# A nanobody against the surface loops of a ThuA-like protein

The starting design was a 120-residue nanobody (VHH), modelled against a patch of loops on its target, a ThuA-like domain-containing protein from the PVC group. All structures and outcomes here were computed predictions, and none was tested at the bench.

Target sequence: MTNAIRSNVLRRYCLRAAAACAALACVAAAPPPPDLDPPAKGTKVLIVTGIDYPGHPWRETAPRLKELLEKDARLGVRIVEDPEALASPKLALWDVVIIHFQDWEKPGPGPEARANLTRFVEGGKGLVLTHFACGAWDGEWPEFKKLAGRVWDPKLRGHDPHGTFTVRIADSAHPITKGLSSFETLDELYTCLAGDAPIHVVADAVSKVDNKVYPMAFVLPYGKGRVFHSVLGHDARAYNEAVGALMRRGCAWAAGIEPK

Starting nanobody: EVQLLESGGGEVQPGGSLRLSCAASGFTFSSYFMSWYRQAPGKQREWVSVIRIRGFTEYAESVKGRFTISRDNAKNTLYLQMSSLRAEDTAVYYCAKRDPDGGSDADIYWGQGTLVTVKP

In silico complex, binder last:
């Protein structure tokens, strides 16, 4: 019967119709979805990227992030260069999705991708957001603000001029940041985040422009899932060893395994 | 070389309507978020509305339901349709180009402004 409730109908509407099912398979063949088989071992981490924008060099930052994450041998990381991959039924085989795209100039991944990602995280899987990912589904999907905790808001100042600043450990007791020290990074200090969901800030920074404190990394729940949101990582230089440690630990935490 | 030229301001009775225009040049208009801000005498400039690259809009609570932002990318023009105007809407209205890669308020490019006066 069923699929949830039932009326479907497999017994009353399919109808006649093994032949109809076969005919359906021929008609509206969409392009095949990306191959999303996860690594055989370990915690299965999928970096989702592939949307071009000037100044967002994902072809450099995504591989660098993968390299830094895999310094934790428990993490098996793959990159998909098509955000519509989020619609794949195989997404359920993964443990963590990392959003590494924004889509200011074109539609973000469609309704099926959005529903699938929501089920993934709400059902207990991990979500990680990186730097420009706060601009994903820009203005298009209000639920993303709840999922991400904070999103890019065009009425706020975007970031400090690209430069060096100190990332401070805001909560030295949190599993992600326990044992980490404050560090300097060369990056864009984001000042553009808005949202209403409660978040827990684990790292922050003081802007040299306005002397205010801004979150650099924070966590929130979404359903049964864990969300780790970092706004660091403008380019390959911003993915240094200290940021790598923060990202590995955040990813592990989001997956439900002990950060190390 | 970026130019933002506002027009359409003037005096209006309470409850009246005006349409502001902002002619843009010197950049690829369709690739930028565009905003309206306003500054009443003796007050700081405040955000009024934004229209995103893909056309989604937001409004300050004080103008929601009364103002409508729009853009015509073929004419490189931003609009603000204002209705049900009130005395507190009296201000100089500014068109603004916002680049997401900008690092400060100084990176917002402003027009010269157009004055809207709502008579007491």
């Amino acid at each position: 019967m069923t699929n949830a409730i039932r009326s479907n109908v497999l017994r009353r509407y399919c109808l006649r119709a093994a032949a109809a099912c076969a005919a359906l398979a021929c008609v509206a063949a969409a392009p095949p979805p990306p191959d999303l088989d996860p690594p055989a071992k370990g915690t299965k981490v999928l970096i989702v990227t592939g949307i071009d924008y000037p100044g967002h060099p994902w072809r450099e930052t995504a591989p660098r992030l993968k390299e830094l994450l895999e310094k934790d041998a428990r993490l098996g990381v793959r990159i998909v260069e098509d955000p519509e991959a989020l619609a794949s039924p195989k997404l359920a085989l993964w443990d963590v999705v990392i959003i590494h795209f924004q889509d200011w100039e074109k539609p973000g991944p469609g309704p099926e991708a959005r529903a699938n990602l929501t089920r993934f995280v709400e059902g207990g899987k991990g979500l990680v957001l990186t730097h420009f990912a706060c601009g994903a589904w820009d203005g298009e999907w209000p639920e993303f603000k709840k999922l991400a905790g904070r999103v890019w808001d065009p009425k706020l100042r975007g970031h400090d001029p690209h430069g060096t600043f100190t990332v401070r450990i805001a909560d030295s007791a949190h599993p992600i940041t326990k044992g980490l020290s404050s560090f300097e990074t060369l990056d864009e200090l984001y000042t553009c985040l808005a949202g209403d969901a409660p978040i827990h800030v684990v790292a922050d920074a003081v802007s040299k422009v306005d002397n205010k404190v801004y979150p650099m990394a924070f966590v929130l729940p979404y359903g049964k899932g864990r969300v780790f949101h970092s706004v660091l990582g403008h380019d390959a230089r911003a993915y240094n060893e200290a940021v790598g440690a923060l990202m590995r630990r955040g990813c592990a935490w989001a997956a439900g395994i002990e950060p190390k | 070389e970026v130019q933002l030229l506002e027009s359409g301001g003037g005096e209006v009775q309470p409850g009246g309507s005006l349409r502001l225009s902002c002619a843009a040049s010197g950049f690829t208009f369709s690739s930028y978020f565009m905003s309206w801000y306003r500054q009443a005498p003796g007050k700081q400039r405040e955000w009024v509305s934004v229209i995103r690259i893909r056309g989604f809009t937001e409004y300050a609570e004080s103008v929601k339901g009364r103002f409508t932002i729009s853009r015509d990318n073929a004419k490189n023009t931003l609009y603000l349709q204002m209705s049900s105007l009130r005395a507190e809407d009296t201000a100089v209205y500014y068109c603004a180009k916002r680049d997401p890669d900008g690092g400060s308020d100084a990176d917002i490019y402003w027009g010269q402004g157009t004055l809207v006066t709502v008579k007491p």

Numbering ran sequentially along each chain, without an antibody scheme. In the binder's CDR2, R52 and R54 formed salt bridges with target D138 and E140, respectively, and F56 lay against target G139 and E140. F33 in CDR1 rested among target W104, D138, W152 and P154, while framework W47 met target K155. CDR3 reached target W104 and W152 and hydrogen-bonded to L156, R157 and H159. Each variant was built from, and compared with, the best design so far, called the baseline.

## The CDR3 and CDR2 contact loops

With D101G and S104T engineered into CDR3, the target was predicted to find the binder a tighter partner. Binder D101 had hydrogen-bonded through its backbone to target H159, but its negative charge sat near target E188. Glycine removed that charge, and its backbone bonded to target W152 instead. Binder T104 settled against target H159 and P161, where serine had only grazed R157 and H159. Binder G103 also gained backbone-to-backbone hydrogen bonds with target G158 and H159, and binder D105 met target R157. Less repulsion and a closer fit may both have helped, but the mutations were not separated. Both entered the baseline.

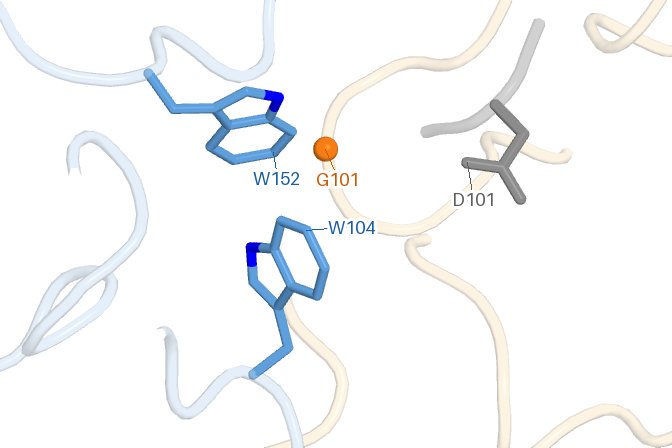
D101G near target W104 and W152, with the old binder laid onto the new pose; close-ups show the old side chain gray, the new one orange and target residues blue. Only one of the repeated predictions is pictured each time, with dashes for its possible hydrogen bonds; the text follows the consensus of the predictions, so the two can differ.

All told, the R52S and R54M variant was predicted to bind the target far more weakly. It could not be placed reliably, leaving no new contacts to interpret. The binder's arginines had paired with target D138 and E140, and R54 had also lain along the target loop around K106. Neither serine nor methionine carries a charge, so lost salt bridges were a plausible cause. The baseline was kept.

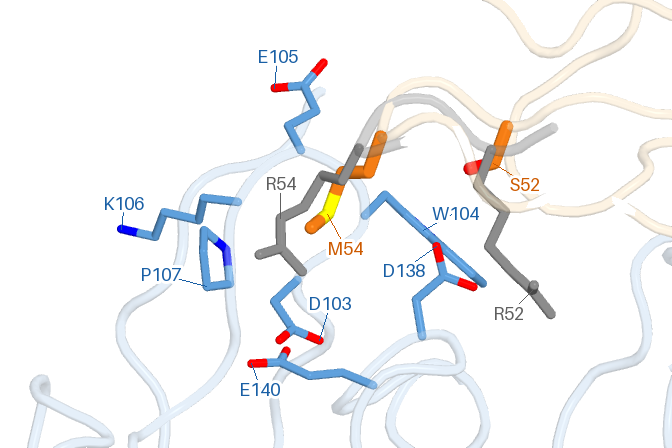
R52S and R54M with target D103 to P107, D138 and E140.

Here F56K with G101F sharply lowered predicted binding, and the pair was dropped. No trustworthy pose emerged. Lysine replaced the binder ring that had covered target G139 and E140, while phenylalanine added bulk where the binder's glycine backbone had bonded to target W152. Either change could have been responsible.

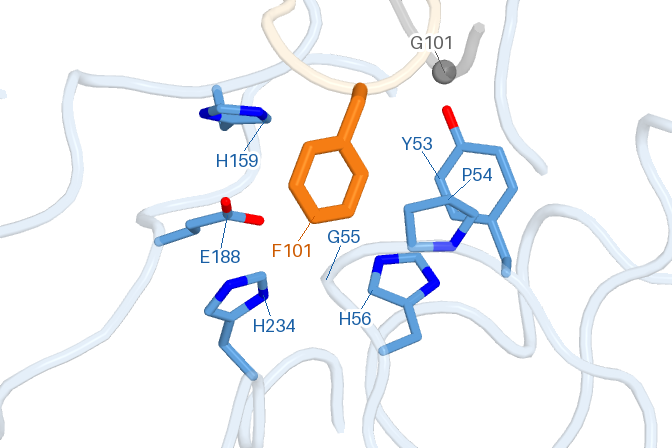
G101F laid onto the earlier pose, near target Y53 to H56, H159, E188 and H234.

G102Y was flagged as probably looser than the baseline in the prediction. Binder G102 had lightly brushed target W152 and G158, and the much larger tyrosine made only glancing contact with target P54, G55 and H159. Binder P100 traded target Y53 for W152, and binder G103 gained a backbone hydrogen bond to target H159, but the bond from binder G101 to target W152 disappeared. The ring seemed to rearrange CDR3 without finding a seat of its own, and glycine stayed.

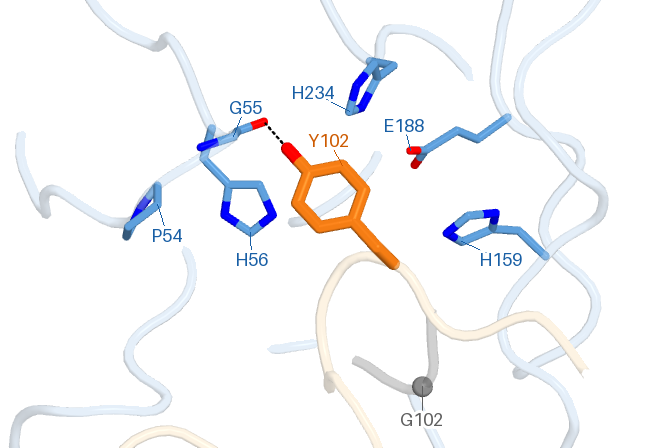
G102Y near target P54, G55 and H159, with the old binder laid onto the new pose.

Once G101V was built in, the target was expected to find the binder a far looser partner. The placement became uncertain, so the fate of the backbone bond to target W152 could not be read. Aspartate had been accommodated here in the starting design, which meant a side chain was possible. Valine branches right beside the backbone and may have crowded the site or restricted the loop's shape. It was not retained.

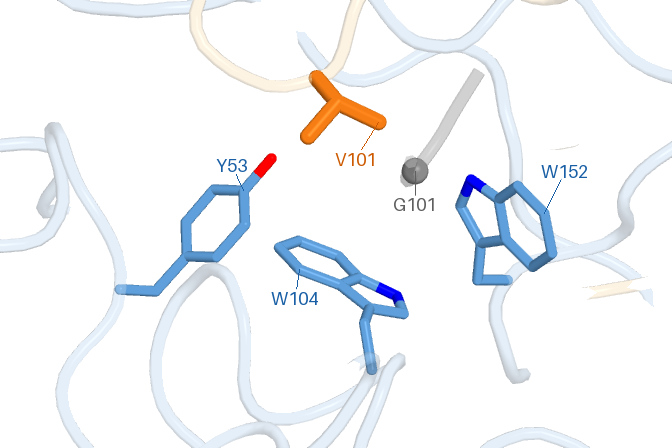
G101V laid onto the earlier pose, beside target Y53, W104 and W152.

Overall, the R52F and G101P variant bound much more weakly in the model and was set aside. It too lacked a dependable pose. Phenylalanine could not reproduce the arginine's salt bridge to target D138, and proline, which is rigid and has no backbone NH, replaced the flexible glycine beside target W152. Each was a reasonable suspect.

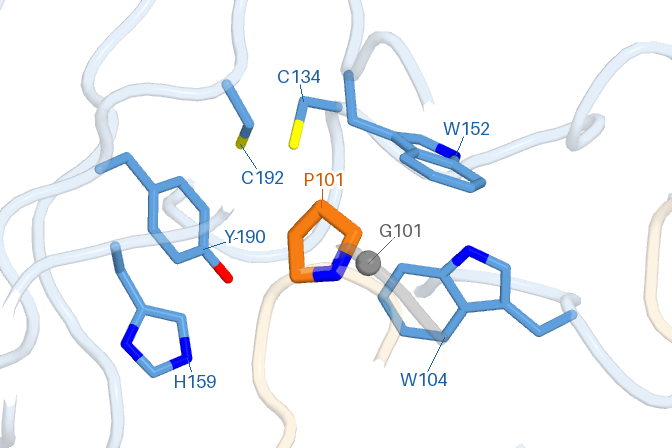
G101P among target W104, C134, W152, H159, Y190 and C192.

## Around target P154 and R157

Here V50I lowered predicted binding. Both valine and isoleucine rested on target P154 from this CDR2 position. Binder E58 gained a salt bridge to target K155, but binder G101 lost its bond to target W152 and binder T104 left target H159. The extra carbon may have shifted the nanobody enough to disturb CDR3, a cost the new salt bridge apparently did not repay. Valine remained.

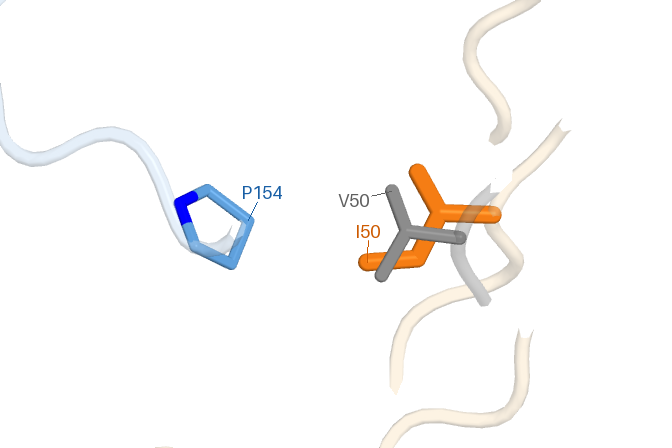
V50I beside target P154.

The pair E58R and R98G was flagged as probably far looser than the baseline, as modelled, and went no further. Binder E58 had only skimmed target P154, whereas binder R98 had hydrogen-bonded to the backbone of target P154 and L156. Glycine would forfeit those side-chain bonds and could slacken CDR3, but the pose was unreliable and the charge reversal at position 58 might also have contributed.

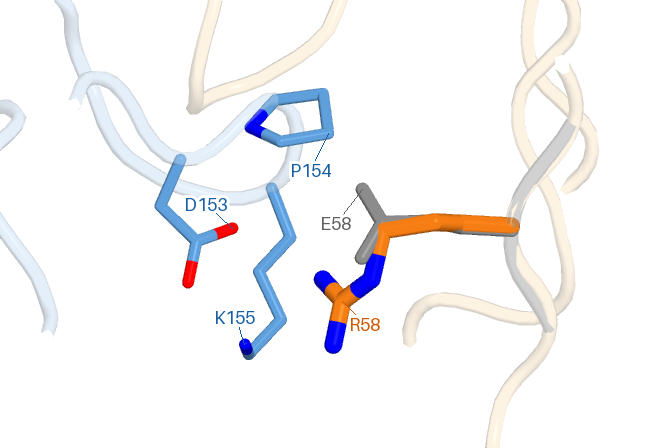
E58R laid onto the earlier pose, next to target D153, P154 and K155.

With D105V in CDR3, the binder became a much looser predicted partner for the target. Valine lay against target R157 just as aspartate had, so the contacts did not explain the drop. General attraction between the acid and the arginine may have mattered, although no salt bridge had been seen. The baseline kept D105.

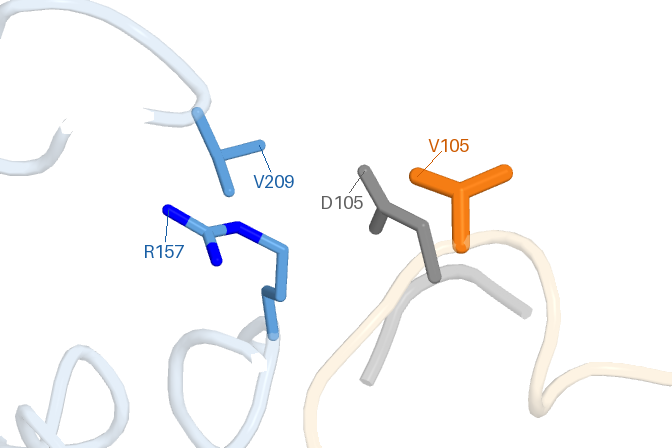
D105V with target R157 and V209.

## Around target D138, E140 and W152

On balance, the F56L variant was predicted to bind the target more strongly. The binder's phenylalanine had covered target G139 and E140, and the smaller leucine touched only G139. Nearby, binder R52 gave up its contact with target G139 and gained a hydrogen bond to the backbone of target D138. Leucine may have left the arginine room to settle while preserving a nonpolar contact. F56L joined the baseline.

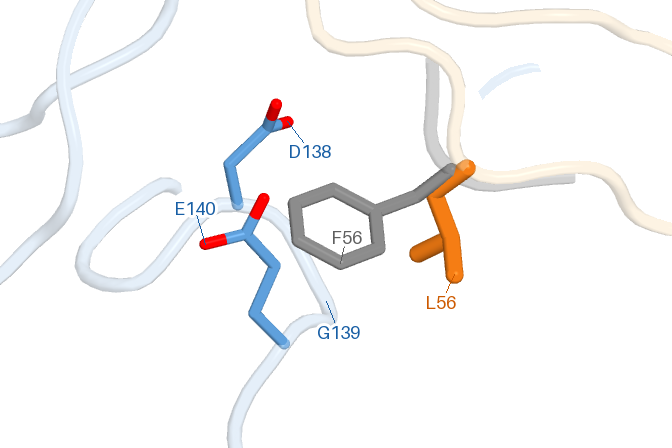
F56L alongside target D138, G139 and E140.

Here F33Y together with D99P raised predicted binding. Binder Y33 kept the ring's contacts with target W152 and P154 and added a hydrogen bond to target D138, a natural partner for its hydroxyl. Binder position 99 had no persistent target contact before or after, though proline could have stiffened CDR3 in a useful shape. The gain could not be assigned to either alone, and both were carried forward.

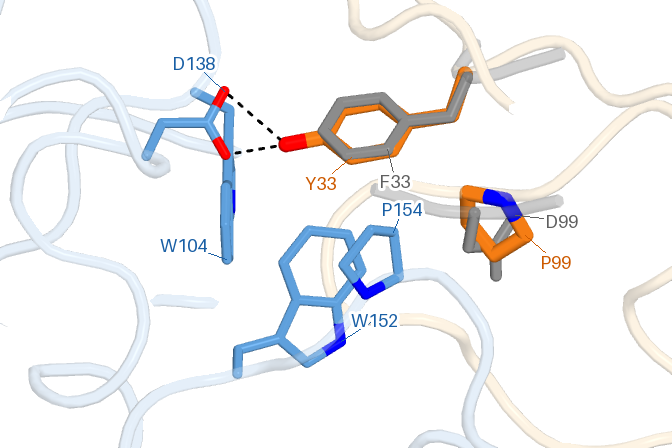
F33Y and D99P with target W104, D138, W152 and P154.

The prediction flagged R54G as probably much looser than the baseline. Binder R54 had stretched along target E105, K106 and P107 and formed a salt bridge with E140; glycine held no lasting contact. Binder L56 picked up target E140, but binder R52 lost its bond to the backbone of target D138. This single mutation suggested that the arginine's reach, charge or both were important, and R54 was kept.

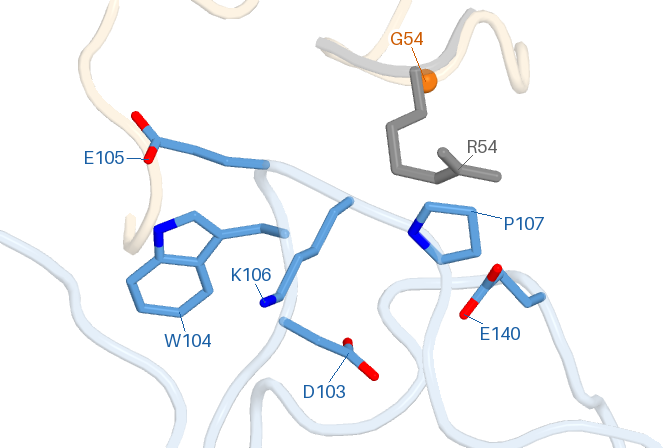
R54G near target D103 to P107 and E140.

With Y33L engineered in, the target was predicted to find an essentially unchanged partner. Leucine still leaned on target W152 and P154 but lost the hydrogen bond to D138, while binder R54 gained contact with target W104. Nonpolar packing therefore seemed sufficient at position 33, a caution against crediting the earlier gain to the tyrosine hydroxyl. The baseline retained Y33.

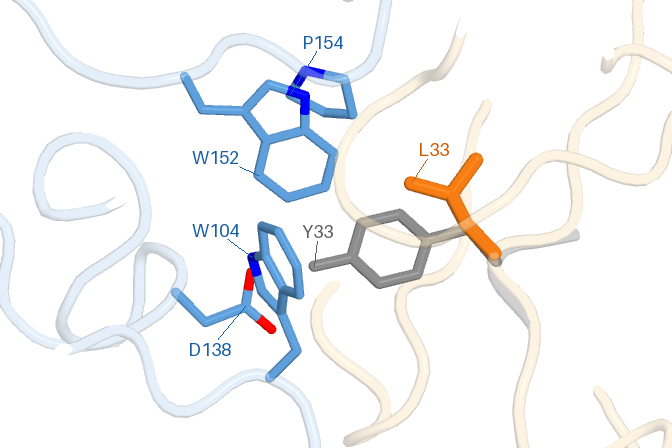
Y33L among target W104, D138, W152 and P154.

All told, the R52N variant had far weaker computed binding and was discarded. Asparagine hydrogen-bonded to target D138, and binder Y33 gained packing on that same acid. However, the arginine's salt bridge, its bond to the target backbone and its packing on target D138 and P154 were gone. A short, neutral hydrogen-bonding group appeared to be a poor substitute for a long, positive side chain.

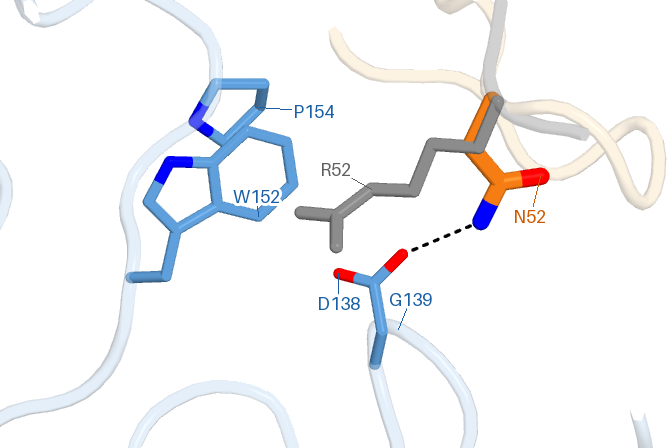
R52N with target D138, G139, W152 and P154.

Here Y33H with R54G greatly lowered predicted binding, and neither was adopted. The complex had no well-defined arrangement. Removing the binder arginine that paired with target E140 had already been very costly alone, so little could be learned about how histidine suited target W152 and P154.

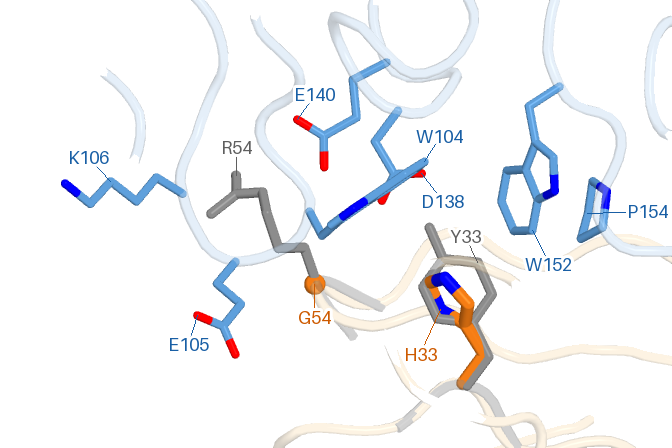
Y33H and R54G laid onto the earlier pose, near target W104 to K106, D138, E140, W152 and P154.

G102T was flagged as probably looser than the baseline in the model. Threonine nestled against target W152, Y190 and C192, where the binder's glycine had only grazed W152 and G158. The added contacts did not account for the decline. Since tyrosine had also fared worse here, CDR3 may have benefited from glycine's small size or backbone freedom. G102 stayed.

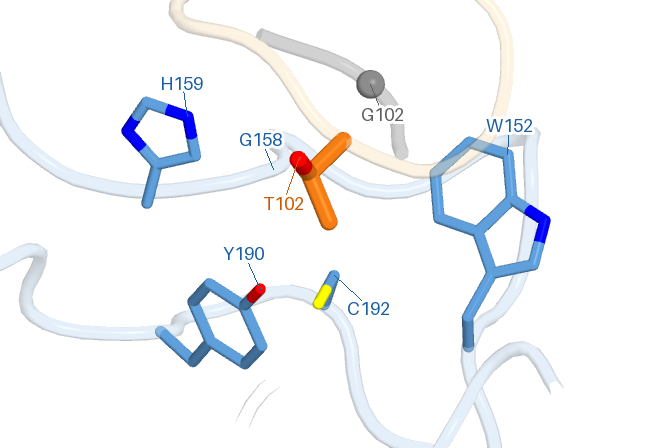
G102T among target W152, G158, H159, Y190 and C192.

## The whole interface

The best design carried F33Y, F56L, D99P, D101G and S104T. Its interface was modelled with confidence, and its predicted binding was far better than that of the start.

Final nanobody: EVQLLESGGGEVQPGGSLRLSCAASGFTFSSYYMSWYRQAPGKQREWVSVIRIRGLTEYAESVKGRFTISRDNAKNTLYLQMSSLRAEDTAVYYCAKRPPGGGTDADIYWGQGTLVTVKP

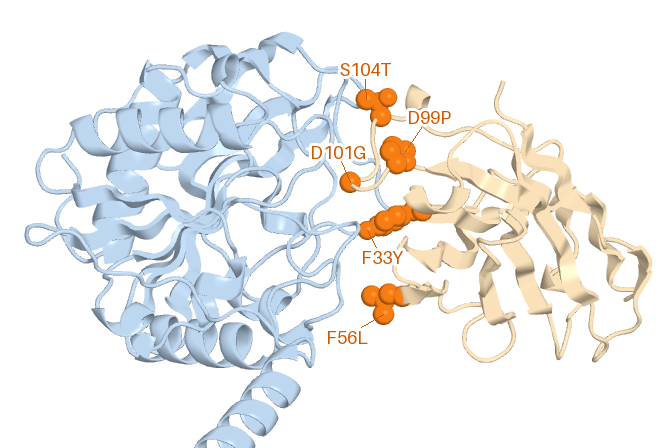
The final complex, with the target pale blue, the binder pale orange and side chains that differ from the start as orange spheres.

The predictions favored a binder with arginines at 52 and 54, long and positive enough to pair with target D138 and E140 while lying along the neighboring loops. Around them, leucine was preferred to phenylalanine at binder position 56, and valine to isoleucine at 50. At binder position 33, either tyrosine or leucine served to cover target W152 and P154.

In CDR3, the favored design had glycines at 101 and 102, backbone hydrogen bonds to target W152, G158 and H159, and aspartate at 105 beside target R157. Binder P99 and T104 belonged to improving pairs, though neither was tested alone. The predictions argued against replacing either CDR2 arginine with a neutral residue, putting branched or bulky side chains at binder 101 or 102, exchanging binder D105 for valine, or combining E58R with R98G.